Q: An aspartate in one of the target's loops sits among backbone groups that can take hydrogen bonds from a binder. The protein is a TrmH family RNA methyltransferase from the Parcubacteria group, possibly just one domain of it.

Its sequence is: MKKENPKKDDGDLQSDKLGAFEFKSKTLSYDQNKPRNRADYLKWLTDEEVKKYLTEQKLNYGVLIMNLLYDNNAGNIVRSANAFGASEIILYGHKTFDRRASVGSEFYEYFRHIKFTEDIDAIFAEYEVVVAVENNSGAMPLADFKWNPTQKTLMIFGQESGGIPKEILNKCDHVVEISQFGSVRSLNVAVAAGIIMNDYCTKTRGNI

The starting antibody Fv is: VH: QVQLQQSGPDVVRPGVSVKISCKGSGYDFIQYLMHWVKQSHAKSLEWIGVIKPYNEEIKYNQKFKGKAAITVDKSSSTAYLELARLTSEDSAIYYCASSGPHRGFLYWGQGTSVTVSS VL: DIVLTQSPATLSVTPGDSVSLSCRASQTVSISLHWYQQKSHESPRLLIKYAKYLLSGIPSRFSGSGSGTDFTLSINSVETEDFGMYFCQQSKSEPLTFGAGTKLELK

How do they meet?

A: That aspartate is Asp173, which forms a salt bridge with heavy Arg103. The other heavy loops reach Met140, Lys146 and His174, while the light chain covers a helix bearing Asp121 and Ala125. Nothing here is measured: structures and effects on binding are all model predictions.

Binder residues are marked heavy or light, and unmarked numbered residues are the target's. Numbering is sequential along each chain. Each trial is compared with the reference, the best design so far.

Q: What does heavy Tyr32 to Leu, in CDR-H1, do?

A: It ranks about level, so the reference stays. The tyrosine rests against His174, which leucine only grazes, and heavy His102 gains a hydrogen bond to the Asn170 backbone. The ring contact appears dispensable here.

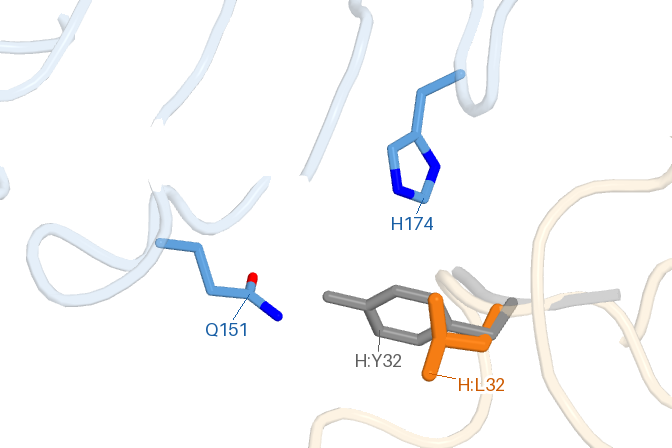
Heavy Tyr32 to Leu near Gln151 and His174, with the old side chain gray, the new one orange and target residues blue. Only one of the repeated predictions is pictured each time, with dashes for its possible hydrogen bonds; the discussion ignores those that don't recur across predictions.

Q: What about light Ser32 to Tyr in CDR-L1, with light Lys92 to Tyr in CDR-L3?

A: The pair outperforms in silico and becomes the reference. Light Tyr32 keeps serine's hydrogen bond to Asp121 and adds packing against Asp121 and Lys171. Light Tyr92 makes no lasting contact, giving up a salt bridge to Asp121 but removing a positive charge near Lys171. Added packing or reduced repulsion could each explain the gain.

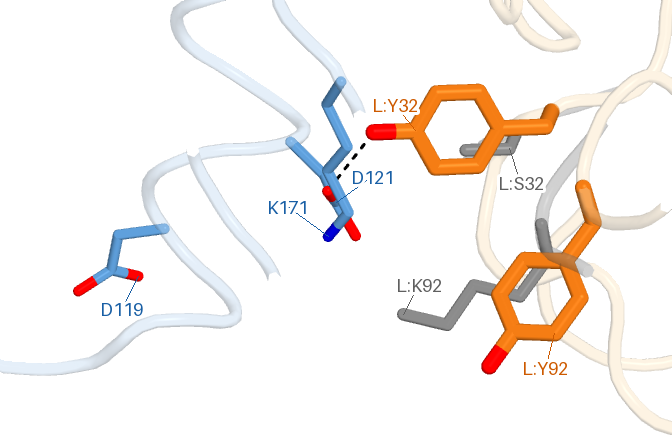
Light Ser32 to Tyr and light Lys92 to Tyr, with Asp119, Asp121 and Lys171.

Q: And heavy Ile30 to Val, in CDR-H1?

A: The prediction is essentially unchanged, and isoleucine stays. Valine, one carbon shorter, all but loses the contact with Met140, suggesting that this hydrophobic touch contributes little.

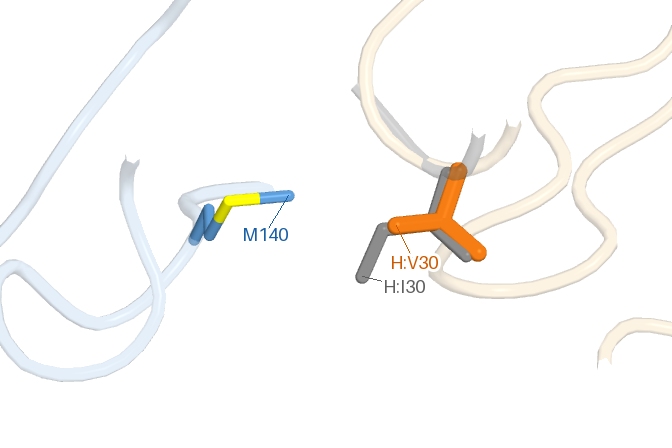
Heavy Ile30 to Val beside Met140.

Q: How does heavy Gln31 to Tyr, in CDR-H1, fare with light Tyr32 to Trp?

A: They come out behind in the prediction. Heavy Tyr31 keeps glutamine's hydrogen bond to the Lys146 backbone and adds one to that of Asp144, but loses Phe145 packing and the bond to His174. Light Trp32 still bonds to Asp121 but leaves Lys171. Neighboring heavy residues also lose contacts, so the larger rings may fit less well.

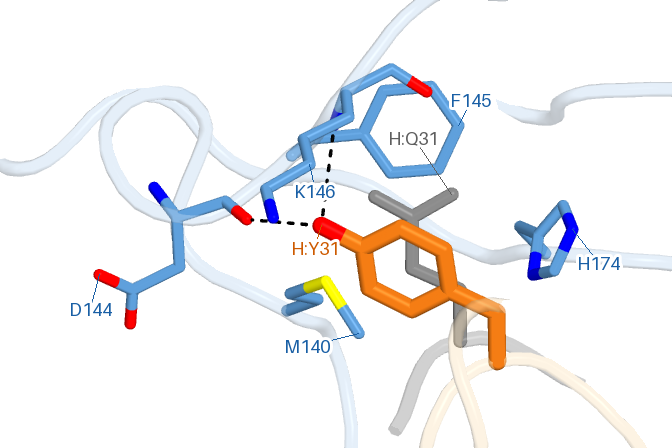
Heavy Gln31 to Tyr among Met140, Asp144, Phe145, Lys146 and His174.

Q: What happens with heavy Pro101 to Asn, in CDR-H3?

A: It ranks better and is carried forward. Proline simply lies against Cys172 and Asp173. Asparagine hydrogen-bonds to the backbones of Asn170 and Cys172, while its own backbone bonds to Asp173. Proline has neither a polar side chain nor a backbone NH, so satisfying this loop's polar groups is the likely benefit.

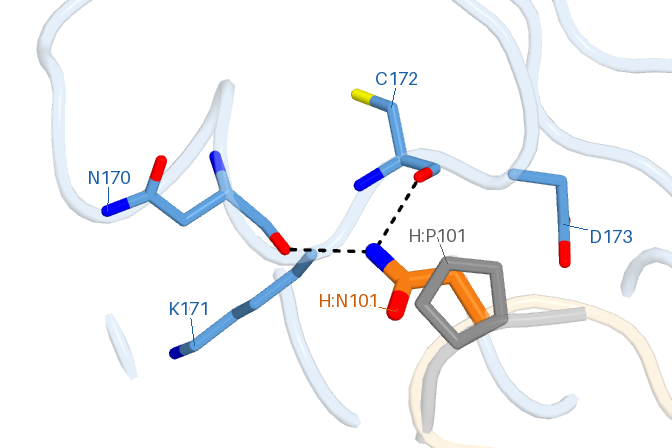
Heavy Pro101 to Asn beside Asn170, Lys171, Cys172 and Asp173.

Q: Take heavy Lys52 to Thr in CDR-H2, with light Tyr53 to Arg in CDR-L2.

A: This pair underperforms badly in silico and is dropped. Neither residue at heavy 52 holds a contact. Light Arg53 retains tyrosine's packing against Ala125, bonds to its backbone and reaches Glu126. The contacts do not explain the loss.

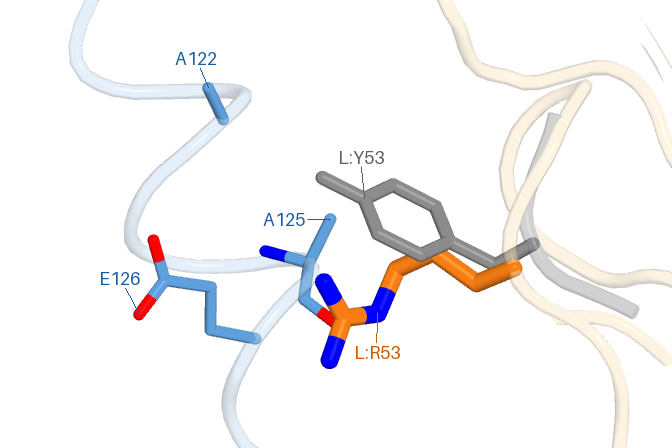
Light Tyr53 to Arg near Ala122, Ala125 and Glu126.

Q: What of heavy His102 to Phe in CDR-H3, with light Tyr50 to Arg in CDR-L2?

A: Together they are expected to hurt greatly. Phenylalanine cannot make histidine's hydrogen bond to the Asn170 backbone and scarcely reaches Lys171. Light Arg50 stays against Ala125 and bonds to the Phe124 and Tyr127 backbones, while heavy Arg103 loses its bond to Tyr127. The arginines may be competing for the same carbonyls.

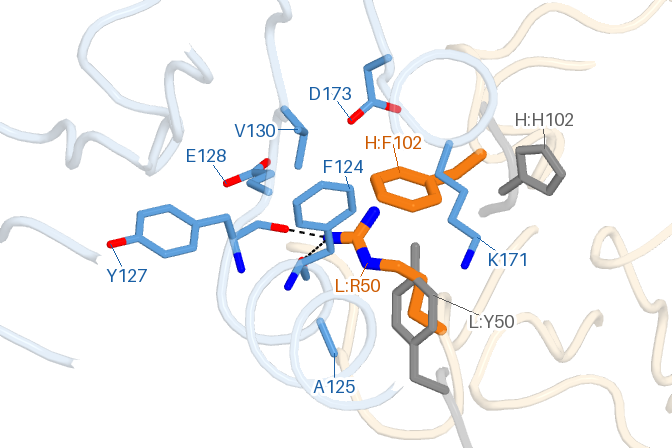
Light Tyr50 to Arg and heavy His102 to Phe, with Phe124, Ala125, Tyr127 and Lys171.

Q: And heavy Gly100 to Leu in CDR-H3, with light Tyr50 to Phe?

A: These come out ahead in the prediction, and both join the reference. Leucine settles against Asp173, which glycine hardly reaches. Light Phe50 covers Ala125 as tyrosine does, so the hydroxyl seems unnecessary. Filling space beside Asp173 is a plausible gain, though neither mutation is tested alone.

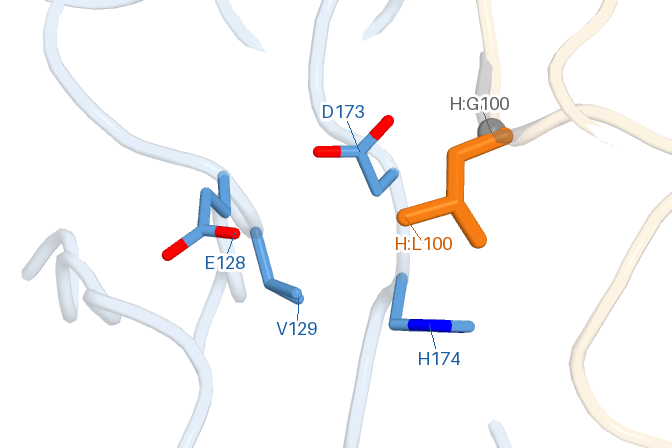
Heavy Gly100 to Leu near Glu128, Val129, Asp173 and His174.

Q: How about heavy Asp28 to Gln in CDR-H1, with heavy Asn101 to Tyr?

A: The design ranks worse. Heavy Gln28 makes fuller contact with Lys146 but lacks aspartate's complementary charge. Heavy Tyr101 leans against Asn170 and keeps the bond to Asp173, yet loses the hydrogen bonds to the Asn170 and Cys172 backbones. Packing may be a poor substitute for them.

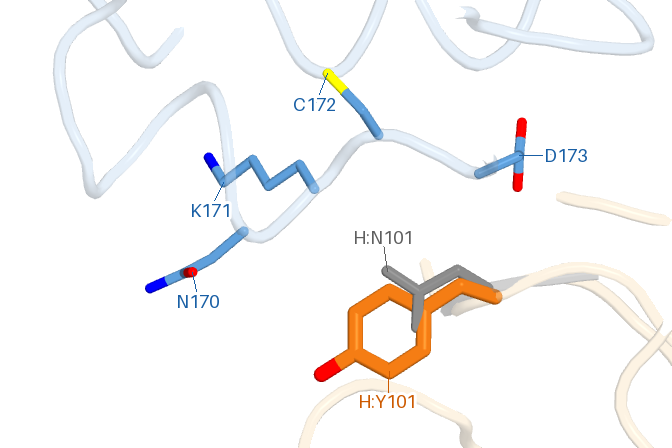
Heavy Asn101 to Tyr beside Asn170, Cys172 and Asp173.

Q: What about heavy Asn101 to Gln, with light Ser30 to Tyr in CDR-L1?

A: The combination is expected to hurt. Glutamine offers the same amide one carbon farther out, and it touches Cys172 without making asparagine's side-chain bonds, so reach seems to matter. Light Tyr30 also gives up serine's hydrogen bond to Asp121.

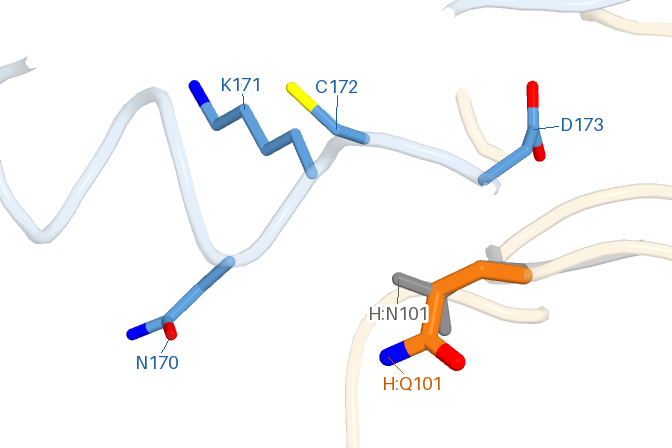
Heavy Asn101 to Gln beside Asn170, Cys172 and Asp173.

Q: And heavy Asn101 to Trp, again with light Ser30 to Tyr?

A: It underperforms in silico. Tryptophan keeps only the bond from its backbone to Asp173, and light Tyr30 again merely brushes Asp121. Both positions lose a small hydrogen-bonding side chain, and their shares of the cost cannot be separated.

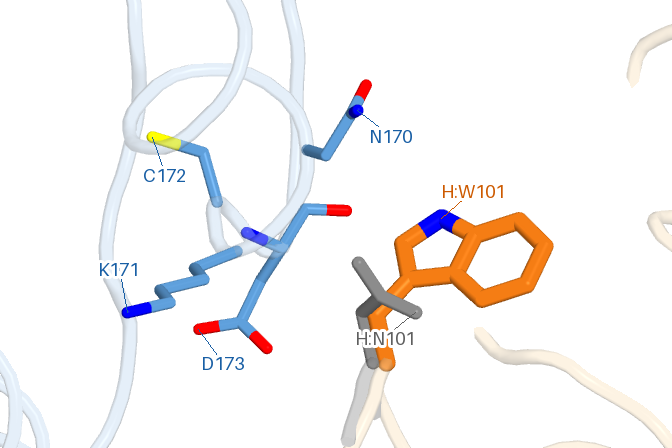
Heavy Asn101 to Trp beside Asn170, Cys172 and Asp173.

Q: What follows from heavy Leu100 to Tyr with heavy Asn101 to His?

A: That design comes out behind in the prediction. Heavy Tyr100 extends leucine's Asp173 contact to Val129 and His174, hydrogen-bonding to the latter. Heavy His101, however, disengages from the target, which may outweigh those additions.

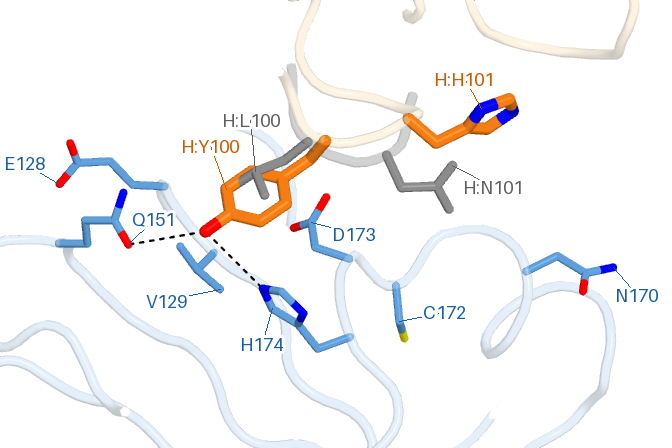
Heavy Leu100 to Tyr and heavy Asn101 to His, with Val129, Asn170, Cys172, Asp173 and His174.

Q: Consider heavy Gln31 to Val with light Phe50 to Trp.

A: They rank far worse. Valine touches Met140 and His174 but loses glutamine's packing against Phe145 and Lys146, and cannot bond to the Lys146 backbone. Light Trp50 adds Phe124 to its Ala125 contact. The lost polar reach is a likely cause, though tryptophan's bulk could contribute.

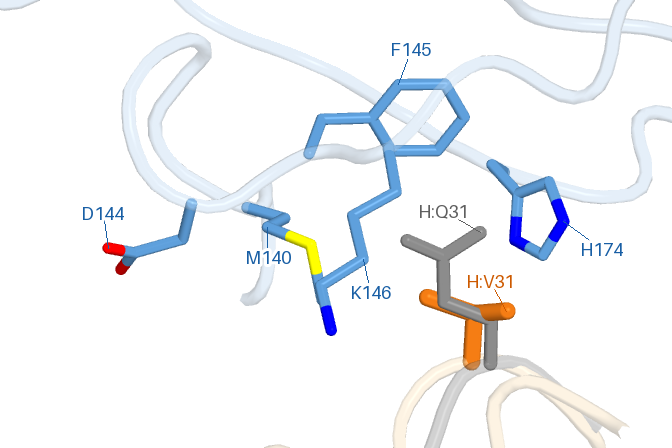
Heavy Gln31 to Val among Met140, Phe145, Lys146 and His174.

Q: What about heavy Tyr54 to Val in CDR-H2, with heavy Arg103 to Asn in CDR-H3?

A: The pair is expected to hurt severely. Valine still meets Met140, as tyrosine does. Asparagine, short and neutral, only skims Glu128, forfeiting the Asp173 salt bridge and the bonds to the Phe124 and Tyr127 backbones. Heavy His102 also releases Asn170. Losing arginine's network probably dominates.

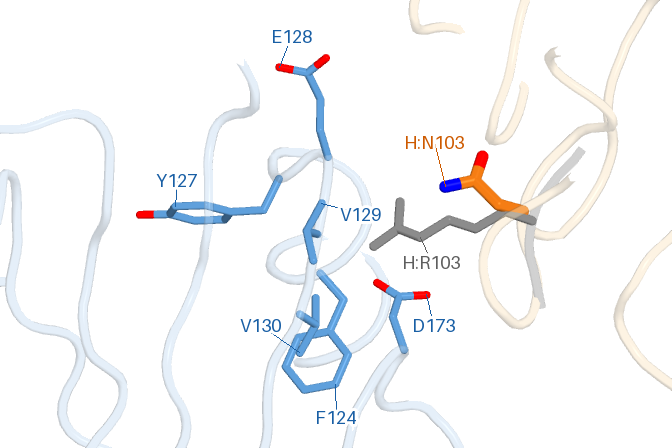
Heavy Arg103 to Asn near Phe124, Tyr127, Glu128 and Asp173.

Q: And heavy His102 to Arg with light Tyr53 to Phe?

A: They rank roughly even with the reference, which stays. Arginine preserves the hydrogen bond to the Asn170 backbone and adds contact with Lys171, while light Phe53 still covers Ala125. Each appears to do its predecessor's job.

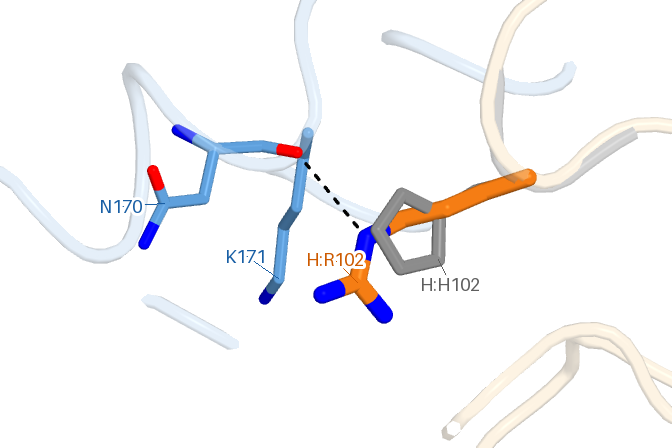
Heavy His102 to Arg beside Asn170 and Lys171.

Q: How do heavy Tyr54 to Arg and heavy Leu100 to Thr fare?

A: They come out far behind in the prediction. Arginine keeps the Met140 contact and bonds to the Gly138 and Ala139 backbones, while threonine stays against Asp173 and adds a hydrogen bond. The contacts give no clear reason, though the cost of stripping water from these more polar groups may matter.

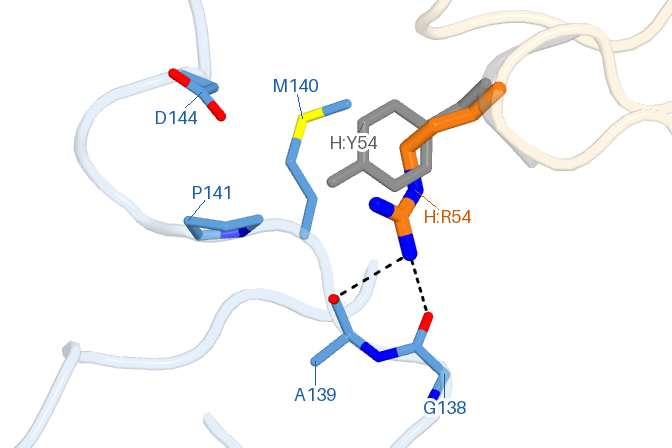
Heavy Tyr54 to Arg near Gly138, Ala139 and Met140.

Q: What about returning heavy Leu100 to Gly and heavy Asn101 to Pro?

A: The reversal ranks worse. Glycine leaves Asp173 almost untouched, and proline replaces asparagine's hydrogen bonds with simple packing there. Heavy Asp28 gains a salt bridge to Lys146, apparently too little to compensate.

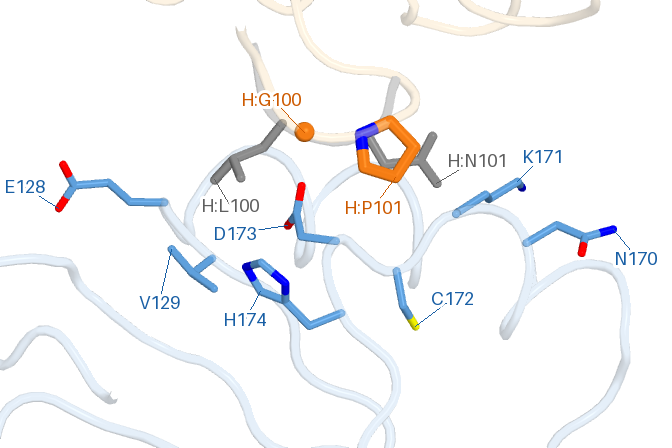
Heavy Asn101 to Pro and heavy Leu100 to Gly, with Asn170, Cys172 and Asp173.

Q: Which design is best overall?

A: The one carrying heavy Leu100 and Asn101 with light Tyr32, Phe50 and Tyr92. It far outperforms the start in silico, and its interface is predicted with confidence.

Its sequence is: VH: QVQLQQSGPDVVRPGVSVKISCKGSGYDFIQYLMHWVKQSHAKSLEWIGVIKPYNEEIKYNQKFKGKAAITVDKSSSTAYLELARLTSEDSAIYYCASSLNHRGFLYWGQGTSVTVSS VL: DIVLTQSPATLSVTPGDSVSLSCRASQTVSIYLHWYQQKSHESPRLLIKFAKYLLSGIPSRFSGSGSGTDFTLSINSVETEDFGMYFCQQSYSEPLTFGAGTKLELK

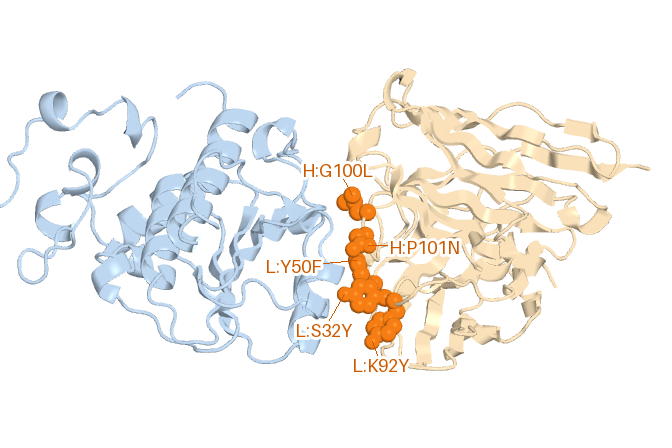
The final complex, with the target pale blue, the binder pale orange and side chains that differ from the start as orange spheres.

Q: What does this target want from a binder?

A: The predictions favor a CDR-H3 fitted closely around Asp173. That means leucine at heavy 100 for packing, asparagine at heavy 101 for the Asn170 and Cys172 backbones, a donor such as histidine or arginine at heavy 102, and arginine at heavy 103 to link Asp173 with the Phe124 and Tyr127 backbones. Only the asparagine's benefit is shown by a single mutation; the rest is inferred from pairs and contacts.

Around that center, they favor glutamine at heavy 31 reaching the Lys146 backbone, tyrosine at heavy 54 against Met140, and serine at light 30 and tyrosine at light 32 bonding to Asp121. Phenylalanine or tyrosine suits light 50 and 53 over Ala125, and light 92 may be better uncharged near Lys171.

They discourage proline, longer amides or aromatic rings at heavy 101, a short neutral residue at heavy 103, and arginine in place of the rings over Ala125 and Met140. Extra hydrogen bonds alone do not ensure better predicted binding, so the safer mutations preserve the existing bonds to the target's backbone.